Researcher: The target is a nuclear transport factor 2 family protein from Alphaproteobacteria.

Target sequence: MPSPSVLAAFVDLVHAGQFVEAYECFYAPSATVRENLEPPRVGLETLIAHERGVLARFKAVRGRAEAVLAAHDQVAINWVFEFDMGAGIVMTLEEMALQTWSGEKIVAERFYYDPAQMRPRGLEA

Starting nanobody, numbered sequentially: QVQLVESGGGLVRPGGSLRLSCAASGSTFSIYSMGWYRQAPGKQRELVARIFRDGSTNYADSVKGRFTISRDNAKNAVYLQMNSLKPEDTAVYYCNALVIGDGARFYWGQGTQVTVSS

In silico complex, binder last:
């Protein structure tokens, strides 16, 4: 189970937009990440490569934790991410992450979200 | 706050060895992990190796088996032993510390040049 300070530090890196650093500092080398029912991505270098690809597609990415729940070796986080596409268009993704920790490292993570959220919202204004 | 000073860089022939040192000073008891990153011209800075306060380590695949990160807690220092050096290891190497306290914060050294060339 991660200590409260380790968990807070992980969340702080995400709030600061330091997503690659969060992988480097808090994920085990063999960690897996799964989205909904898709096959998992496996291994830290694969996870980082995928994250760099996401970051390269957008003008900016911001994340905020709206809730963080921890019990035993599991952490659940309600994330809100904003993906700035430029030209005043922002995609918002609200999702739940369920993480399994081994000591102070994440070994598995699964994201749950409604894919319908992937429609841009900036044109509504 | 933490200050990091690297040393041990230089010019070496392929197949040679170097040992980098990083001395940490300031509020060092809050350091959660320390590591080495490198940046070659025109490339993004990349993780080389990181050592955590529980003694566990992470290495980039490109250096596994050739590089070893180690720590001396009494001296607040971290080391990178680099063996079997290749031209593609040429880069500026930066020491890095993650400090956990009232929030998370990274500290960086100024960098030390490593050049692997005939």
């Amino acid at each position: 189970m991660p200590s409260p300070s380790v968990l807070a530090a992980f969340v702080d890196l995400v709030h600061a937009g330091q997503f690659v650093e969060a992988y480097e500092c808090f994920y085990a080398p063999s960690a897996t990440v799964r989205e909904n029912l898709e096959p998992p991505r496996v291994g830290l270098e694969t996870l980082i490569a995928h994250e760099r690809g996401v970051l390269a597609r957008f003008k900016a990415v911001r994340g905020r934790a709206e809730a963080v729940l921890a019990a035993h070796d599991q952490v659940a986080i309600n994330w809100v991410f904003e993906f700035d596409m430029g030209a005043g268009i922002v995609m918002t993704l609200e999702e739940m992450a369920l993480q399994t920790w081994s000591g102070e490292k994440i070994v598995a993570e699964r994201f749950y979200y409604d894919p319908a959220q992937m429609r841009p919202r900036g044109l509504e204004a | 706050q933490v200050q990091l000073v690297e040393s041990g860089g230089g010019l070496v022939r392929p197949g040679g060895s170097l040992r980098l040192s990083c001395a940490a000073s300031g509020s060092t008891f809050s350091i959660y992990s320390m590591g080495w990153y490198r940046q070659a011209p025109g490339k993004q800075r990349e993780l080389v190796a990181r050592i955590f306060r529980d003694g566990s380590t992470n290495y980039a695949d490109s250096v596994k088996g050739r590089f070893t990160i180690s720590r001396d807690n009494a001296k607040n220092a971290v080391y990178l032993q680099m063996n079997s050096l290749k031209p593609e290891d040429t880069a500026v190497y930066y020491c890095n510390a993650l400090v956990i306290g009232d929030g998370a914060r990274f500290y960086w050294g100024q960098g030390t040049q490593v050049t692997v060339s005939s």

All structures and outcomes here are predicted, and none is measured.

Do the binder swaps Tyr32 to Ser and Arg50 to Leu improve the fit?

Modeller: No, predicted binding is far worse. In CDR1, Tyr32 lies against target Val6, Phe26 and Glu104 and hydrogen-bonds to Glu104, while Arg50 in CDR2 touches target Cys25. The variant has no reliable pose, so the starting design stays the reference.

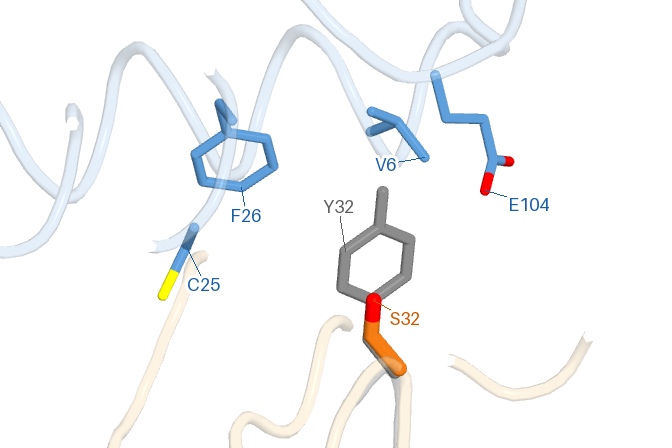
Tyr32 to Ser near target Val6, Phe26 and Glu104, with the old side chain gray, the new one orange and target residues blue. Here and below, any dashes link polar atoms that lie close in one sampled model; a bond that most other predictions lack is treated as absent in the text.

Researcher: Will a variant with Tyr32 to Ala, Leu98 to Met and Phe106 to Tyr bind worse?

Modeller: Yes, far worse in the model. Besides removing the Tyr32 ring, it alters two CDR3 contacts: Leu98 with target Cys25 and Phe26, and Phe106 with target Leu13, Gln18, Glu21 and Cys25. No convincing complex emerges, and the swaps cannot be separated.

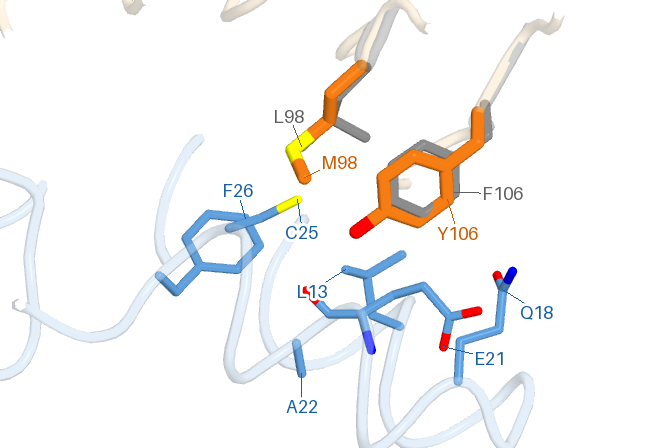
Phe106 to Tyr and Leu98 to Met near target Leu13, Glu21, Cys25 and Phe26.

Researcher: Should Phe106 to Arg keep, gain or lose binding?

Modeller: It is predicted to gain, and becomes the reference. Arginine gives up target Cys25 but still rests on Leu13 and Gln18, and forms a salt bridge with Glu21. Its long stem and charged tip probably suit this partly greasy, partly acidic patch.

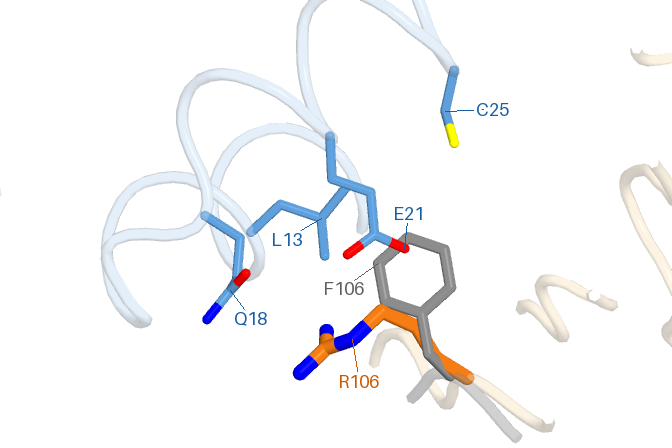
Phe106 to Arg near target Leu13, Gln18, Glu21 and Cys25.

Researcher: Say whether Tyr32 to Gly, Arg50 to Leu and Asp54 to Glu raise binding.

Modeller: They don't; predicted binding falls sharply, with no dependable pose. Asp54 in CDR2 only grazes target Lys105, whereas glycine removes the whole side chain that meets target Phe26 and Glu104, making it a plausible suspect.

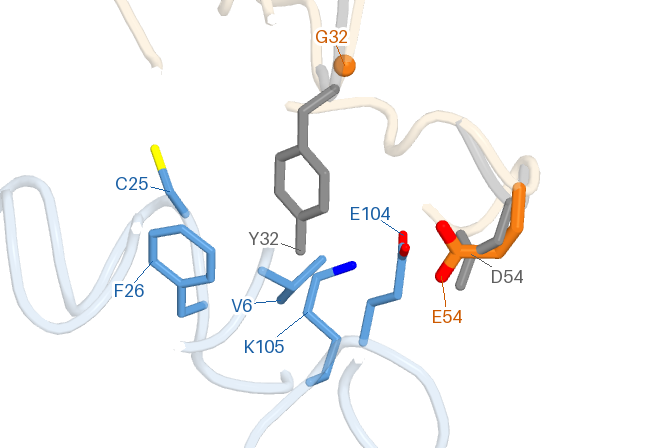
Tyr32 to Gly and Asp54 to Glu near target Phe26, Glu104 and Lys105.

Researcher: Do Tyr32 to Trp, Arg53 to Tyr and Arg106 to His improve complementarity?

Modeller: No, modelled binding is much worse, and placement is uncertain. The swaps remove the arginines behind two salt bridges, Arg53 to target Glu104 and Arg106 to target Glu21, so tryptophan cannot be judged separately.

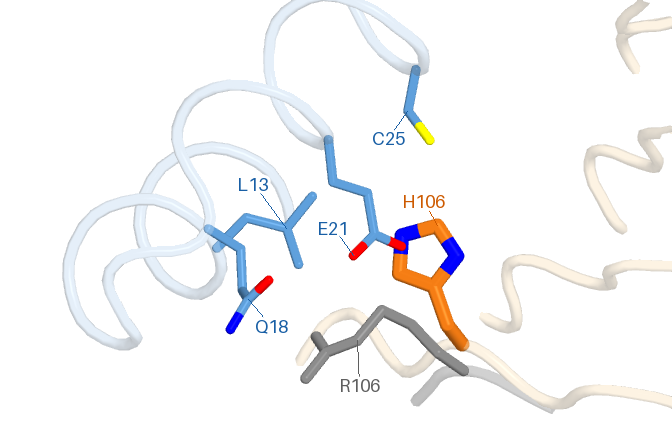
Arg106 to His near target Leu13, Gln18 and Glu21.

Researcher: Will Arg50 to Leu alone bind worse?

Modeller: No, about equally by prediction, and the reference keeps arginine. Leucine trades contact with target Cys25 for Glu24, so the charge seems dispensable. This also points to Tyr32 to Ser as the likelier problem in the first variant.

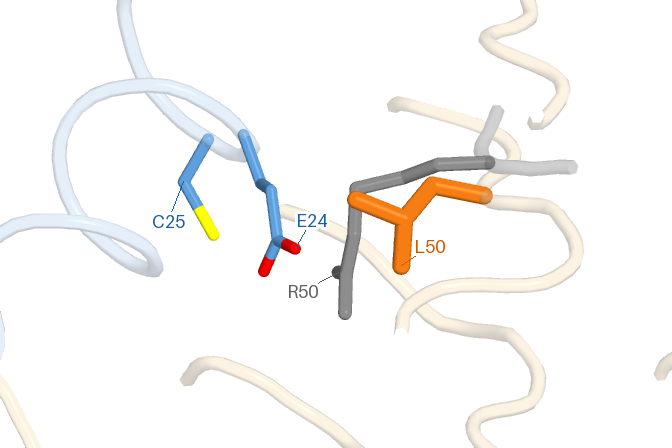
Arg50 to Leu near target Glu24 and Cys25.

Researcher: What is expected from Met34 to Thr, Phe52 to Trp and Arg106 to Ile?

Modeller: A predicted gain, and all three enter the reference. Trp52 in CDR2 keeps the contacts with target Cys25 and Lys105 and adds a hydrogen bond to the Cys25 backbone, which phenylalanine's ring cannot donate. Ile106 loses the salt bridge and target Gln18 but sits against Leu13 and Glu21. Neither residue at 34 has a lasting target contact. No swap can take sole credit.

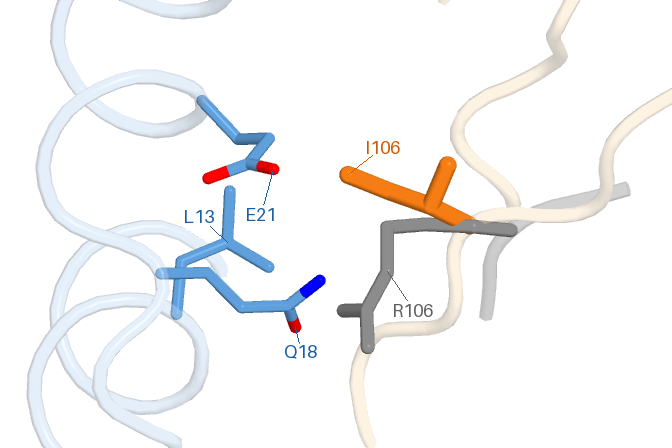
Arg106 to Ile near target Leu13, Gln18 and Glu21.

Researcher: Say whether Tyr32 to Ser with Arg50 to Ser raises binding.

Modeller: It doesn't; computed binding drops steeply, and no trustworthy pose remains. Both side chains shrink, presumably withdrawing Tyr32's contacts with target Val6 and Glu104 and Arg50's with Cys25.

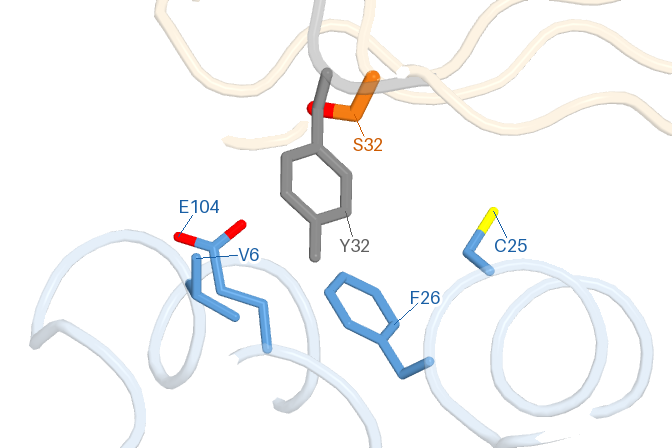
Tyr32 to Ser near target Val6, Phe26 and Glu104.

Researcher: Do Arg50 to Tyr and Gly103 to Arg improve the fit?

Modeller: No, predicted binding is far worse. A rigid ring might fit poorly beside target Cys25, or arginine might disturb CDR3 where Gly103 brushes target Asp12. Without a settled pose, both are guesses.

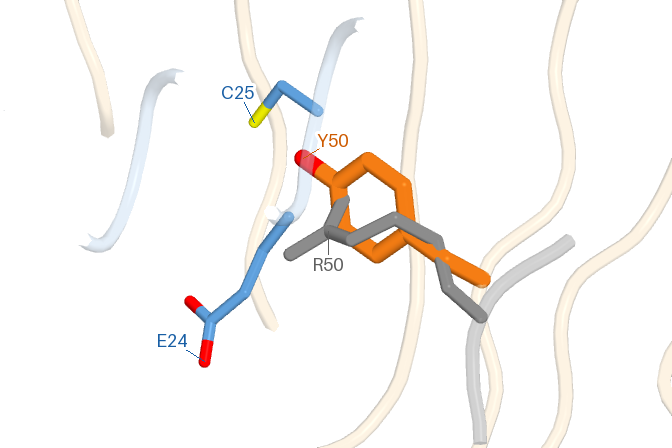
Arg50 to Tyr near target Glu24 and Cys25.

Researcher: Will Ile100 to Leu with Ile106 to Phe bind worse?

Modeller: Yes, the model has it worse. In CDR3, Leu100 keeps target Val6 and Ala9 but loses Ser5. Phe106 adds target Gln18 and Cys25 to Leu13 and Glu21, so touching more residues does not ensure a better design.

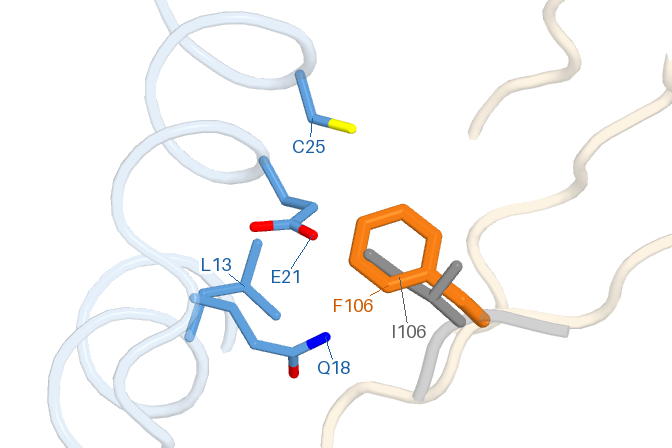
Ile106 to Phe near target Leu13, Gln18, Glu21 and Cys25.

Researcher: Should Arg50 to Ser alone keep, gain or lose binding?

Modeller: It is predicted to lose heavily. Serine leaves target Cys25 and finds no stable replacement contact. Since leucine is tolerated in an earlier reference, this position probably needs enough hydrocarbon bulk to reach the target.

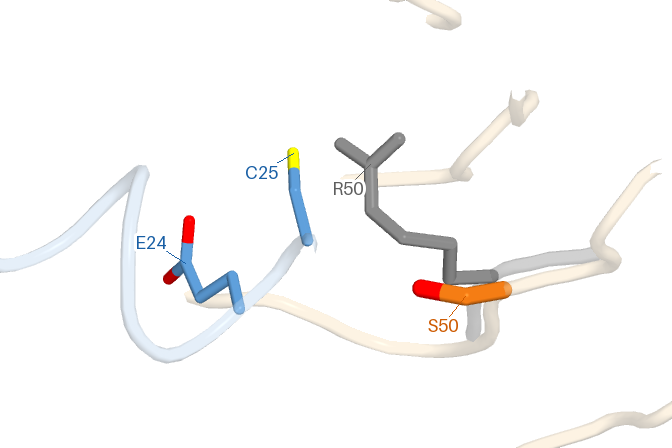
Arg50 to Ser near target Glu24 and Cys25.

Researcher: Say whether Ile100 to Pro raises binding.

Modeller: It doesn't; it greatly lowers predicted binding. Isoleucine covers Ser5, Val6 and Ala9 on a target helix, while proline only skims Ser5 and Ala9. Its short ring probably lacks the reach and may also constrain the loop.

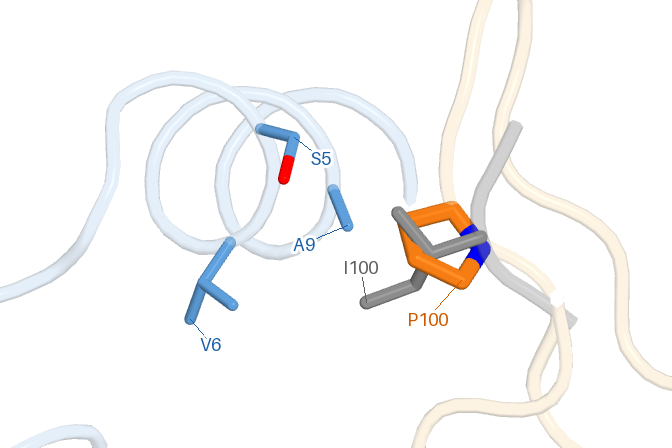
Ile100 to Pro near target Ser5, Val6 and Ala9.

Researcher: Do Leu98 to Ile and Ile106 to Asn improve complementarity?

Modeller: No, modelled binding is much worse. Ile98 keeps target Cys25 but loses Phe26. Asn106 keeps target Leu13 and hydrogen-bonds to Gln18, but leaves Glu21. Ile100 also loses target Ala9, and the Ala104 backbone loses its hydrogen bond to target Asp12, suggesting that CDR3 seats less well overall.

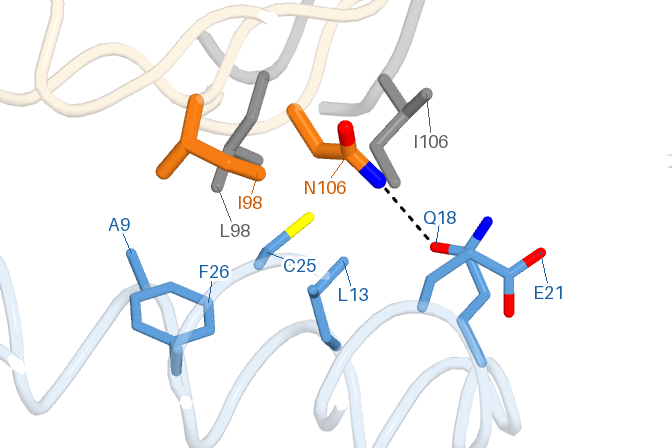
Leu98 to Ile and Ile106 to Asn near target Leu13, Gln18, Glu21 and Phe26.

Researcher: Will Asn58 to Asp with Gly103 to Asp bind worse?

Modeller: Yes, far worse by prediction, with no clear docking arrangement. Asn58 in CDR2 rests on target Pro29, and Gly103 is near target Asp12. Charge repulsion at 103 is plausible but untested alone.

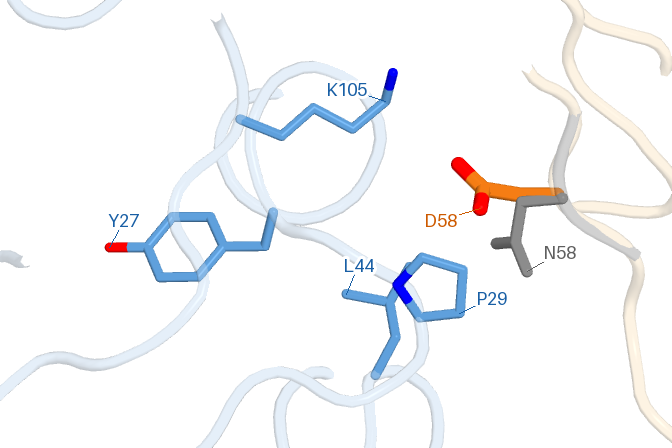
Asn58 to Asp near target Tyr27, Pro29 and Lys105.

Researcher: What is expected from Thr57 to Ala?

Modeller: It is likely to keep its predicted binding, and the reference is unchanged. This CDR2 threonine hardly reaches target Pro29, so alanine's lack of contact probably costs little.

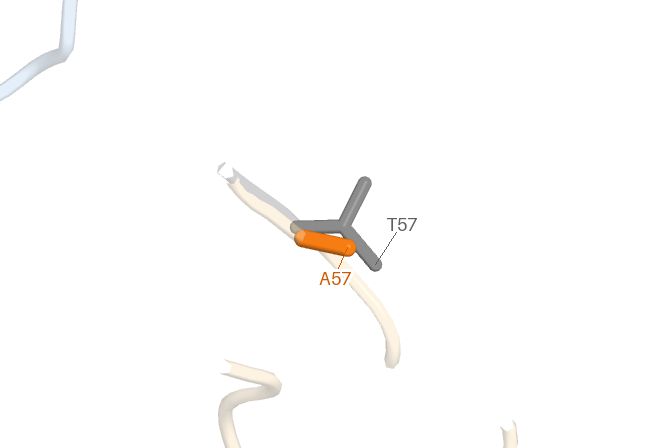
Thr57 to Ala, with no target residue close enough to draw.

Researcher: Say whether Asp102 to Asn and Gly103 to Lys raise binding.

Modeller: They do in the model, and both join the reference. Each new residue only brushes target Asp12, while Ala104 now packs against it and Ile100 loses target Val6. A more positive CDR3 tip may suit Asp12, though no salt bridge appears and the earlier variant containing Arg103 fares badly.

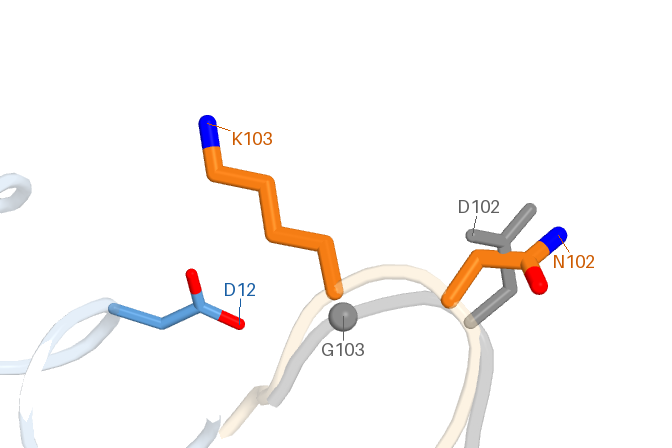
Asp102 to Asn and Gly103 to Lys near target Asp12.

Researcher: Do Phe29 to Ser, Arg53 to Asn, Tyr59 to His and Gly101 to Asp improve the fit?

Modeller: Yes, predicted binding improves, and all four are kept. None of these CDR positions holds a steady target contact before or after, including Arg53, whose earlier salt bridge is already absent. The contacts do not explain the gain.

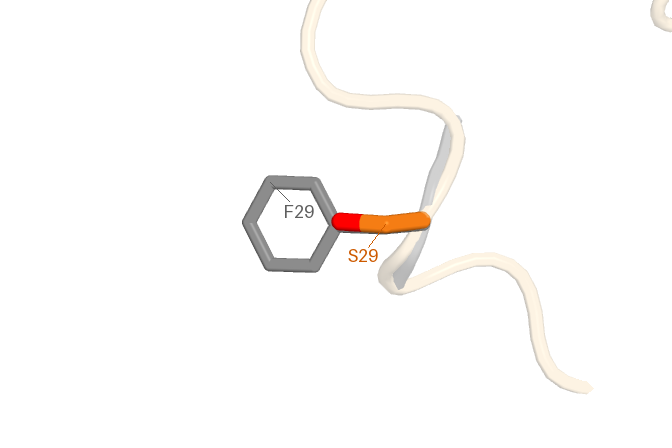
Phe29 to Ser, with no target residue close enough to draw.

Researcher: Which design is best overall?

Modeller: That last variant, which has a confidently modelled interface and is predicted to bind far better than the start.

Final sequence: QVQLVESGGGLVRPGGSLRLSCAASGSTSSIYSTGWYRQAPGKQRELVARIWNDGSTNHADSVKGRFTISRDNAKNAVYLQMNSLKPEDTAVYYCNALVIDNKARIYWGQGTQVTVSS

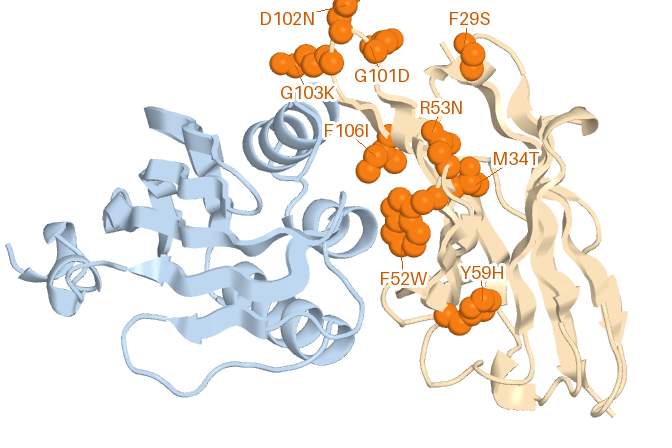
The final complex, with the target pale blue, the binder pale orange and side chains that differ from the start as orange spheres.

Researcher: What does this target want from a binder?

Modeller: The predictions favor nonpolar packing edged with hydrogen bonds. In CDR3, Leu98 covers target Leu13, Cys25 and Phe26, Ile100 meets Ala9, and the Ala104 backbone bonds to Asp12. Position 106 does well with isoleucine or arginine against target Leu13 and Glu21.

They also favor Tyr32's ring and hydrogen bonding at target Val6 and Glu104, although every swap there comes with others. Position 50 suits arginine or leucine, and Trp52 supplies a ring and a donor for target Cys25. The framework contributes too, with Tyr37 and Leu47 on target Glu24, Gln44 and Arg45 at Arg52, and Asp61 at Glu45, though no variant tests those positions.

The clearest swaps to avoid are serine at 50 and proline at 100. With less certainty, the predictions also argue against shrinking Tyr32, pairing Ile98 with Asn106, and placing aspartate at both 58 and 103.